Antibody variants against a bacterial TfoX N-terminal domain-containing protein

The target, a TfoX N-terminal domain-containing protein: MPVSQEYLDYVLDQLTFFGQVQSRRMFGGAGLYLNALFFGLVADDVLYFKVDDTNKAEYLAAGSGPFRPFGAESYIMGYYEVPAEILEDRDLLKEWAAKAFQVALGKKVERAKKPASGNKKPRRKKS

The starting antibody Fv: VH: QVQLQESGAGLVKPSETLSLTCGVAGGSSRFSTDSWIRQPPGKGLEWIGEIDSFGTTNYNPSLKSRVTISVDTSKSQFSLKLSSVTAADTAVYYCARTINEDIDNRYLGYWGQGTLVTVSS VL: DIQMTQSPSILSASVGDRVTITCRASQSGDIDVAWYQQKPGKAPTLVIYDNYTLHSGVPSRFSGTESGTEFTLTISSLQPDDFATYYCQQQHLNTITFGQGTKLEIK

In silico complex, binder last:
């Protein structure tokens, strides 16, 4: 999953319209964070964002595929390839990044609200 | 089932280098990260640093100038070197591995039994 | 980096009690917390990760919460096996930080 420093620097620069994104090198690539929330990653000089049913349609319409770090057997960690035309357009990139951030944030909120299945209920979500 | 075991010298002289090896058996994880943690007698846990399966390291900033963590994949081992030790480095040293839940998690689900290293003249 | 302040340092309780251990982060943000149990002479064991999620094999009497910079571990009805020292752990970007520990003792 190698990522060149040049590619990572480019991605971070393109994301400046979205916010002050920080990166952490990991597994030969890099994770992307805003306010400590993991919302995307770069691997093999490709940018991926977090996806669920709320934002998947636009990825599929663009012909983007899921992140497969170990081929077909390592399917689907909830990340899809960001199209090059989106990456190159800072305004569009901001919109797609904001949706990925909301997906990541929503998953934390949903875990906090998950009802007990014969066990104790989780405490109410804070805001 | 992942099993970890620390090994190395239990007594180290001041100003020398503490050196430990962790052997890992019983698992393969493509997104695991391995850590060294220490605990001085009667005190709390201190994270020393980590190395992932691709060789990327992160170190505790307070120890970074003295720490080297490395991996030898051919032997299924990773190691700790801590230079210029003093009595303050006397502790039980643990190696640990992450649970494999997501690419960015560092929750330590598998631990060695720990080994006491005493720094004394 | 984020400091984790754990309280209380020592907690005395009886079997059947509801107990709560608190960990507070030094700054706000989206912080992920894990909780570990450690018995004397043994390595720590993972209890809760991602603030709320029970690790495999952990009894349902354990639960976690978060509110702002405050994170809790609760045991709803204390059992003899639960007397141990508990540590919180944060992960934030490049660092892992443990709280100083809470020793849970029999009253």
């Amino acid at each position: 999953m190698p990522v060149s420093q040049e590619y990572l620097d480019y991605v971070l620069d393109q994301l400046t319209f979205f916010g002050q994104v920080q990166s952490r090198r990991m597994f030969g690539g890099a994770g992307l964070y805003l306010n400590a929330l993991f919302f995307g990653l770069v691997a093999d000089d490709v940018l991926y964002f977090k996806v669920d049913d709320t934002n998947k349609a636009e990825y599929l319409a663009a012909g983007s595929g899921p992140f497969r770090p170990f081929g077909a057997e390592s399917y689907i960690m909830g990340y899809y390839e960001v199209p090059a035309e989106i990456l190159e357009d800072r305004d569009l990139l901001k919109e797609w990044a904001a949706k990925a951030f909301q997906v990541a944030l929503g998953k934390k909120v949903e875990r906090a609200k998950k009802p007990a299945s014969g066990n104790k209920k989780p405490r109410r979500k804070k805001s | 089932q992942v099993q970890l075991q620390e090994s190395g010298a239990g007594l180290v002289k001041p100003s020398e280098t503490l050196s430990l090896t962790c052997g890992v058996a019983g698992g393969s994880s493509r997104f695991s990260t391995d850590s060294w943690i220490r605990q001085p007698p009667g005190k709390g846990l201190e994270w020393i640093g980590e190395i992932d399966s691709f060789g990327t390291t992160n170190y505790n900033p307070s120890l970074k100038s003295r720490v080297t963590i490395s991996v030898d994949t051919s032997k299924s081992q990773f190691s700790l070197k801590l230079s210029s030790v003093t009595a303050a480095d006397t502790a039980v040293y643990y190696c640990a591995r992450t649970i494999n839940e997501d690419i960015d998690n560092r929750y330590l689900g598998y631990w060695g039994q720990g080994t006491l290293v005493t720094v004394s003249s | 980096d984020i400091q984790m302040t754990q309280s209380p340092s020592i907690l005395s309780a009886s079997v059947g009690d509801r107990v709560t251990i608190t960990c507070r982060a030094s700054q706000s943000g989206d912080i992920d917390v894990a909780w570990y149990q450690q018995k004397p002479g043994k390595a720590p064991t993972l209890v809760i990760y991602d603030n709320y999620t029970l690790h495999s094999g952990v009894p349902s009497r354990f639960s976690g919460t978060e509110s702002g910079t405050e994170f809790t571990l609760t045991i709803s009805s204390l059992q003899p096996d639960d007397f141990a020292t508990y540590y919180c752990q944060q992960q934030h970007l490049n660092t892992i930080t443990f709280g100083q520990g809470t020793k849970l003792e029999i009253k």

Antibody residues are marked heavy or light and numbered sequentially along each chain. At the start, the heavy chain covers the target's loop residues Phe27, Pro69 and Phe70 and its strand residue Phe38. The light chain meets the target's Tyr33 to Leu37 stretch and the helix carrying Lys108, and both chains reach target Arg24.

All structures and all gains or losses in binding are computed predictions, untested by experiment. Each design is compared with the best one so far, called the reference.

1. Problem: What do heavy Ser29→Arg and heavy Asp104→Val do to the starting antibody? Solution: They give a predicted gain, and this design becomes the reference. In CDR-H3, heavy Val104 rests against target Phe38 as the aspartate did, while heavy position 29 has no lasting contact before or after. The pose shifts, bringing heavy Ile103 onto target Met77 and taking light Asn94 off target Arg24. A nonpolar side chain may suit the phenyl ring, but this pair cannot show which swap matters.

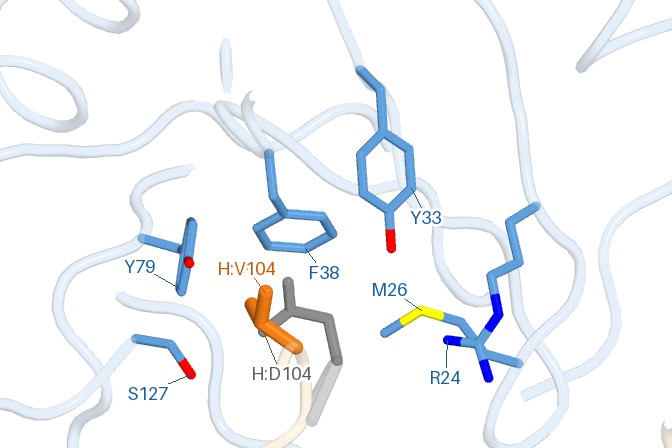
Heavy Asp104→Val, with the old side chain gray, the new one orange, and target residues including Arg24, Phe38 and Tyr79 blue. These views use one predicted model apiece and draw its polar contacts as dashes; the description keeps to bonds found in a majority of the models.

2. Problem: How does heavy Asp52→Phe fare alongside light Asp50→Trp? Solution: The design ranks far lower, so the reference stays. In CDR-H2, heavy Asp52 hydrogen-bonds to the backbone of target Phe27, which a phenylalanine side chain cannot do. Light Asp50 only grazes target Arg111. The variant has no reliable modelled pose, so the missing bond is just one plausible cause, and added bulk at either position is another.

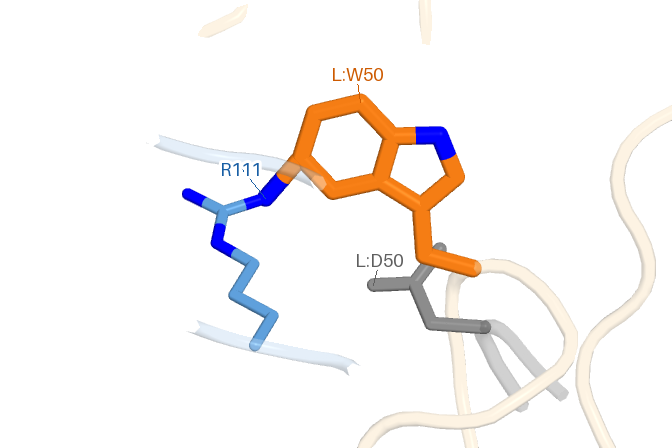
Light Asp50→Trp beside target Arg111.

3. Problem: What follows from heavy Ile103→Val with light Thr53→Asn? Solution: A predicted loss follows, and neither swap is kept. Heavy Ile103 nestles among target Met26, Phe27, Phe38, Met77 and Tyr79, whereas valine, in a shifted pose, reaches only the phenylalanines. Light position 53 trades contact with target Pro122 for a glancing touch on target Lys114. The shorter valine probably fills the hydrophobic patch less well, though the light swap may contribute.

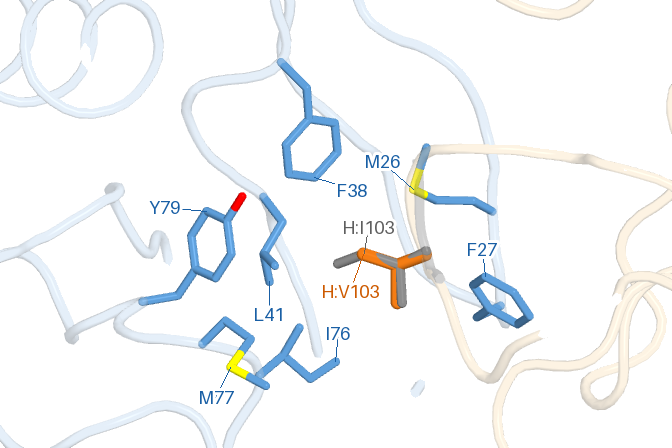
Heavy Ile103→Val among target Met26, Phe27, Phe38, Met77 and Tyr79.

4. Problem: Where does a design with heavy Ser53→Arg and heavy Asn100→Tyr rank? Solution: It ranks far lower and is set aside. Heavy Ser53 only brushes target Phe27, and neither new side chain settles on the target. As the pose moves, light Asp30 leaves target Leu37, although light Asp50 gains a salt bridge to target Arg111. These contacts do not explain so large a drop.

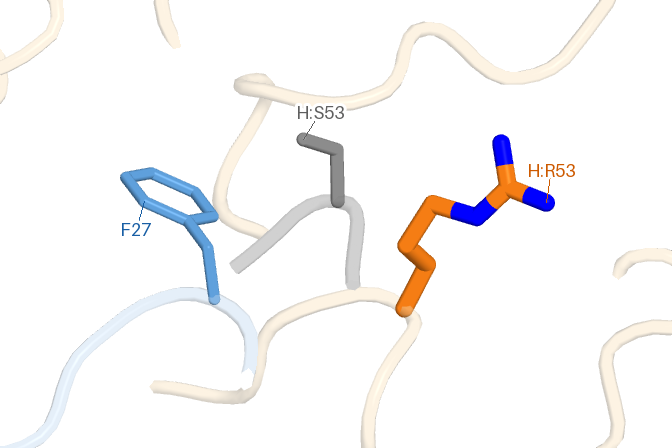
Heavy Ser53→Arg with target Phe27.

5. Problem: What happens with heavy Asn58→Ile and heavy Asp102→Lys? Solution: The predicted loss is large, and the reference holds. Both positions make only faint contact before and after. The pose changes, however, and salt bridges disappear between heavy Glu50 and target Arg24 and between light Asp30 and target Lys108. Turning a negative charge positive may be unfavorable near so basic a surface, but that swap is not tested alone.

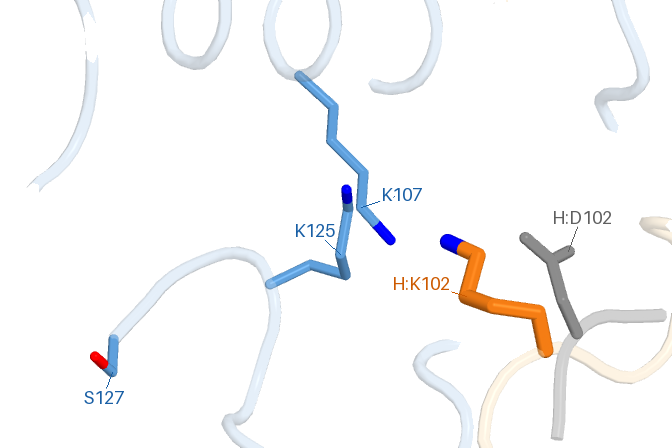
Heavy Asp102→Lys with target Lys107, Lys125 and Ser127.

6. Problem: How do heavy Arg30→Leu and heavy Ile103→Thr compare with the reference? Solution: Together they rank far lower and are dropped. In the reference, heavy Arg30 lies against target Phe70, and heavy Ile103 occupies the patch around target Phe27 and Phe38. The variant cannot be placed with confidence. A smaller, polar threonine would plausibly suit that patch poorly, in line with design 3, although losing the arginine could also matter.

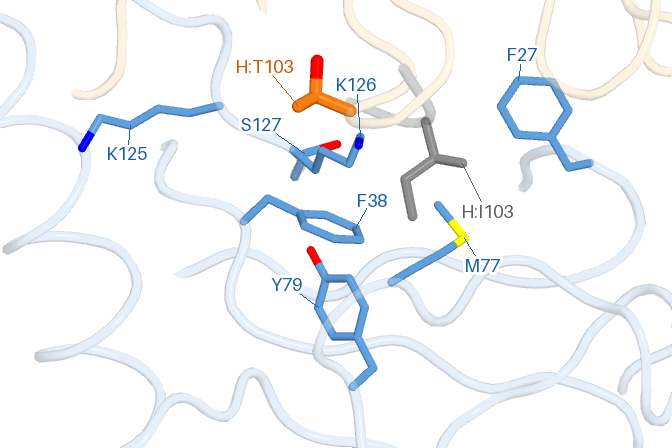
Heavy Ile103→Thr laid onto the earlier design's pose, with target residues including Phe27, Phe38, Met77 and Tyr79.

7. Problem: What comes of light Gly29→Tyr and light His55→Asp? Solution: The design ranks higher and is the new reference. In CDR-L1, light Gly29 scarcely reaches target Asn35, while tyrosine lies against both target Asn35 and Ala36. Light Asp55 forms a salt bridge with target Arg123, where histidine had no steady partner. The pose shifts, and light Asp30 loses its salt bridge to target Lys108. Covering the target loop with a ring may help, but this design alone cannot separate the swaps.

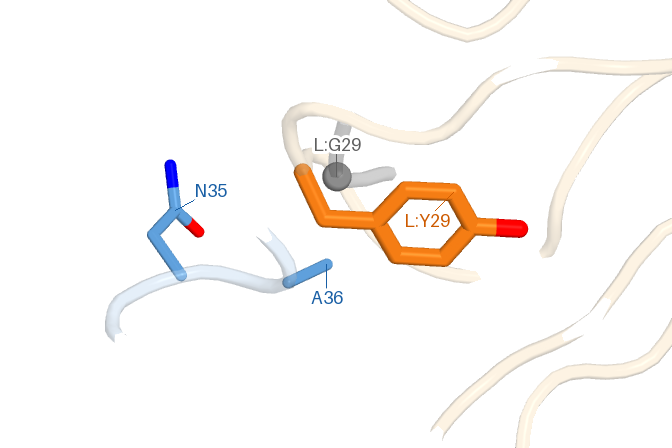
Light Gly29→Tyr beside target Asn35 and Ala36.

8. Problem: What does light Asp30→Tyr do on its own? Solution: It brings a predicted gain and is carried into the reference. The backbone hydrogen bond to target Asn35 remains, and the ring adds packing against target Asn35, Leu37, Phe101, Leu105 and Lys108. Elsewhere, target Arg24 loses its salt bridge with heavy Glu50 and gains a backbone hydrogen bond with heavy Ile103. The likely benefit is that tyrosine covers a largely nonpolar surface between strand and helix that aspartate cannot.

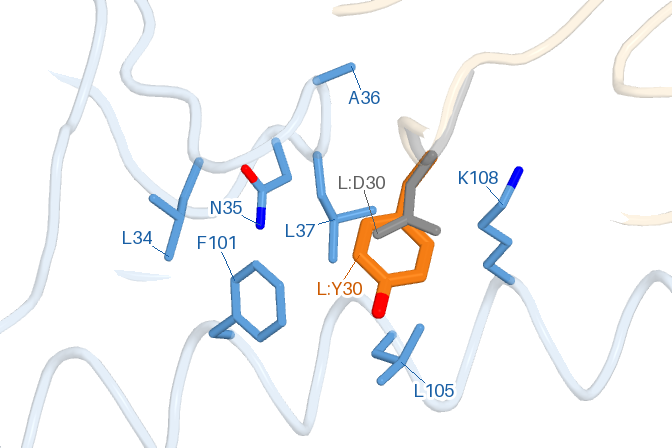
Light Asp30→Tyr with target Asn35, Leu37, Phe101, Leu105 and Lys108.

9. Problem: What is the effect of light His92→Tyr? Solution: The ranking hardly moves, so histidine stays. Either ring at this CDR-L3 position touches target Ala36, and tyrosine adds a hydrogen bond to target Gln22. Target Arg24 also switches back from heavy Ile103 to heavy Glu50. The new hydrogen bond may do little more than replace one with water.

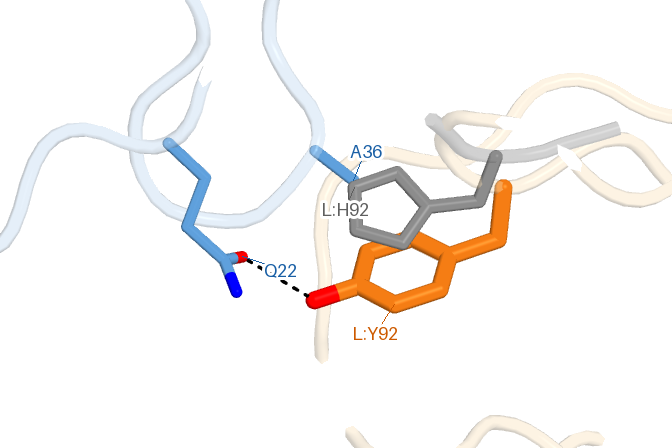
Light His92→Tyr with target Gln22 and Ala36.

10. Problem: How does the reversal light Asp55→His fare? Solution: It ranks about level, and the reference keeps aspartate. The salt bridge to target Arg123 is already absent from the current reference, and neither side chain holds a steady contact from this CDR-L2 position. This suggests that light Tyr29 is the more useful swap in design 7, though the background has since changed.

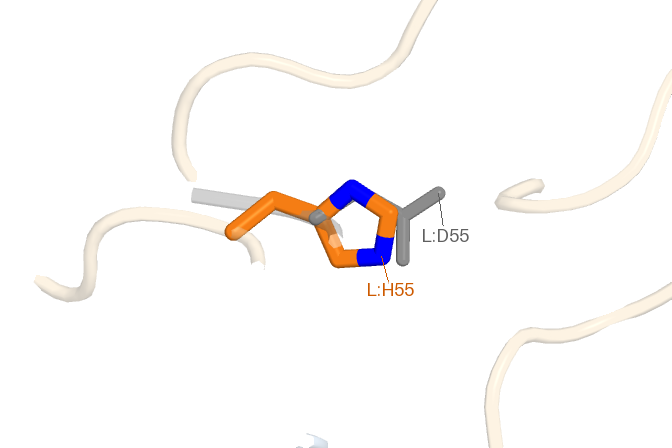
Light Asp55→His, with no target residue near enough to draw.

11. Problem: What results from heavy Phe54→Val with light Leu93→Thr? Solution: The result is a predicted loss, leaving the reference in place. Heavy Phe54 spans target Met1, Phe27 and Phe70, of which valine retains only Phe27. Light Thr93 keeps leucine's contact with target Tyr33 and gains a backbone hydrogen bond with target Arg24, but loses target Gln22. Reduced nonpolar coverage is a reasonable explanation, and either swap could be responsible.

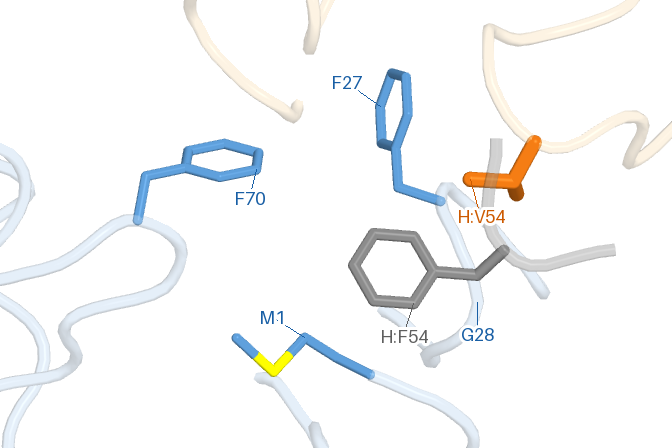
Heavy Phe54→Val with target Met1, Phe27, Gly28 and Phe70.

12. Problem: Where do heavy Asp52→Phe and light Tyr29→Leu place a design? Solution: It ranks far lower and goes no further. The swaps remove the side chain that bonds to the backbone of target Phe27 and the ring that covers target Asn35 and Ala36. No dependable pose emerges. Heavy Asp52→Phe is shared with design 2, which makes it the leading suspect, although it never appears alone.

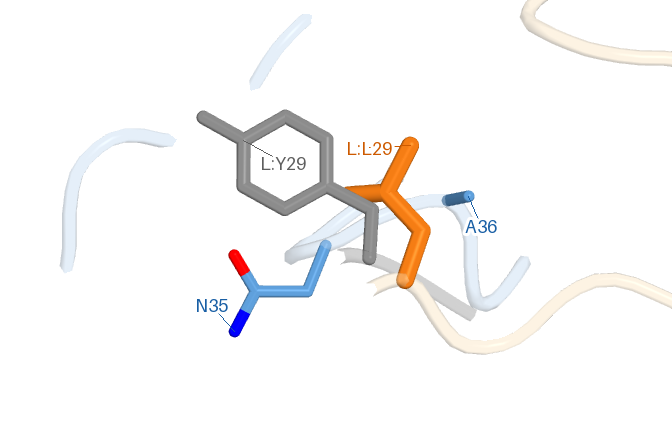
Light Tyr29→Leu beside target Asn35 and Ala36.

13. Problem: What do light Tyr30→Trp and light Leu93→Val change? Solution: Predicted binding is about the same, and the reference stands. Tryptophan preserves the backbone bond to target Asn35 and the packing on target Leu37, Leu105 and Lys108, though not on Asn35 or Phe101. Light Val93 holds target Tyr33 but gives up target Gln22. Unless the swaps offset each other, another large aromatic seems acceptable at light 30, as does a smaller nonpolar residue at light 93.

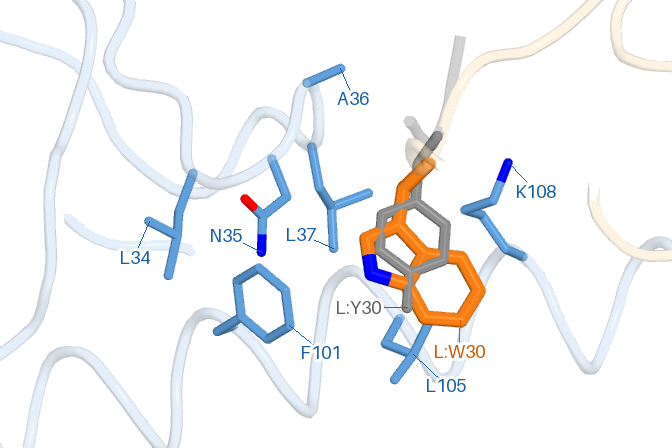
Light Tyr30→Trp with target Asn35, Leu37, Phe101, Leu105 and Lys108.

14. Problem: How does the reversal heavy Val104→Asp compare? Solution: There is no clear predicted change, so valine remains. Both side chains lie against target Phe38. Heavy Asp104 takes over the backbone hydrogen bond with target Arg24 from heavy Ile103, and heavy Phe54 slips off target Phe70. A nonpolar residue therefore seems unnecessary here in this background, and the predicted gain in design 1 cannot be assigned to valine.

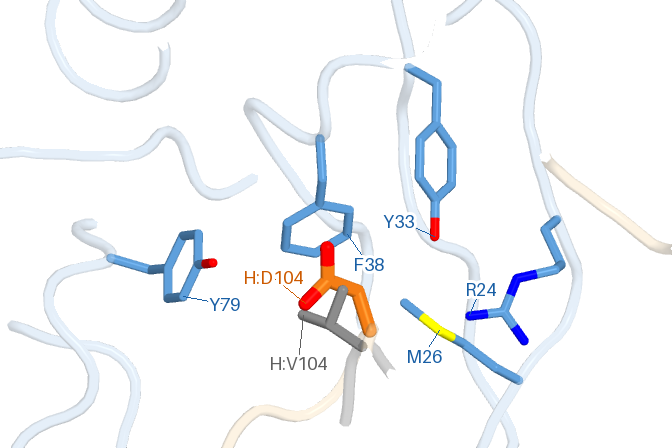
Heavy Val104→Asp with target Arg24, Met26, Tyr33, Phe38 and Tyr79.

The best overall is design 8, which ranks far higher than the start and has a confidently predicted interface. It carries heavy Ser29→Arg and Asp104→Val, with light Gly29→Tyr, Asp30→Tyr and His55→Asp.

Its sequence: VH: QVQLQESGAGLVKPSETLSLTCGVAGGSRRFSTDSWIRQPPGKGLEWIGEIDSFGTTNYNPSLKSRVTISVDTSKSQFSLKLSSVTAADTAVYYCARTINEDIVNRYLGYWGQGTLVTVSS VL: DIQMTQSPSILSASVGDRVTITCRASQSYYIDVAWYQQKPGKAPTLVIYDNYTLDSGVPSRFSGTESGTEFTLTISSLQPDDFATYYCQQQHLNTITFGQGTKLEIK

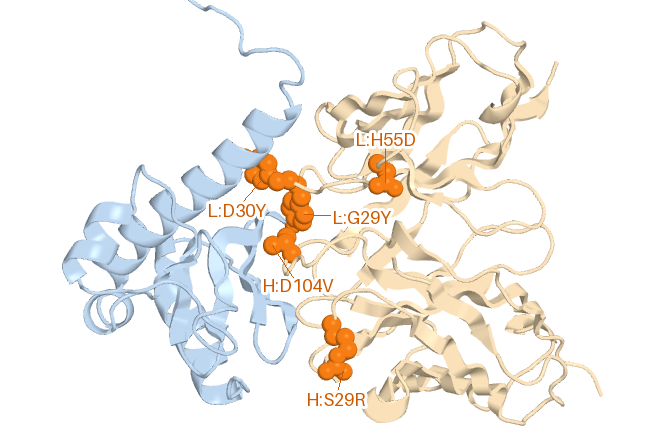
The whole final complex, with the target pale blue, the antibody pale orange, and side chains that differ from the start as orange spheres.

The predictions favor a binder that covers the target's nonpolar surfaces with both chains. The clearest preference is a large aromatic at light 30, against target Leu37 and Leu105. Paired swaps also point to tyrosine at light 29 over target Asn35 and Ala36, isoleucine at heavy 103 against target Met26, Phe27 and Phe38, and phenylalanine at heavy 54 against target Phe27 and Phe70. Among polar contacts, they favor keeping heavy Asp52 on the backbone of target Phe27, and the final model sets light Asp32 and Asp50 against the basic helix bearing target Lys108 and Arg111.

Light 55, light 92 and heavy 104 tolerate the alternatives tried. The changes to avoid, all judged from paired swaps, are smaller side chains at heavy 54 or 103, phenylalanine at heavy 52, and possibly added bulk or positive charge at heavy 53, 100 and 102.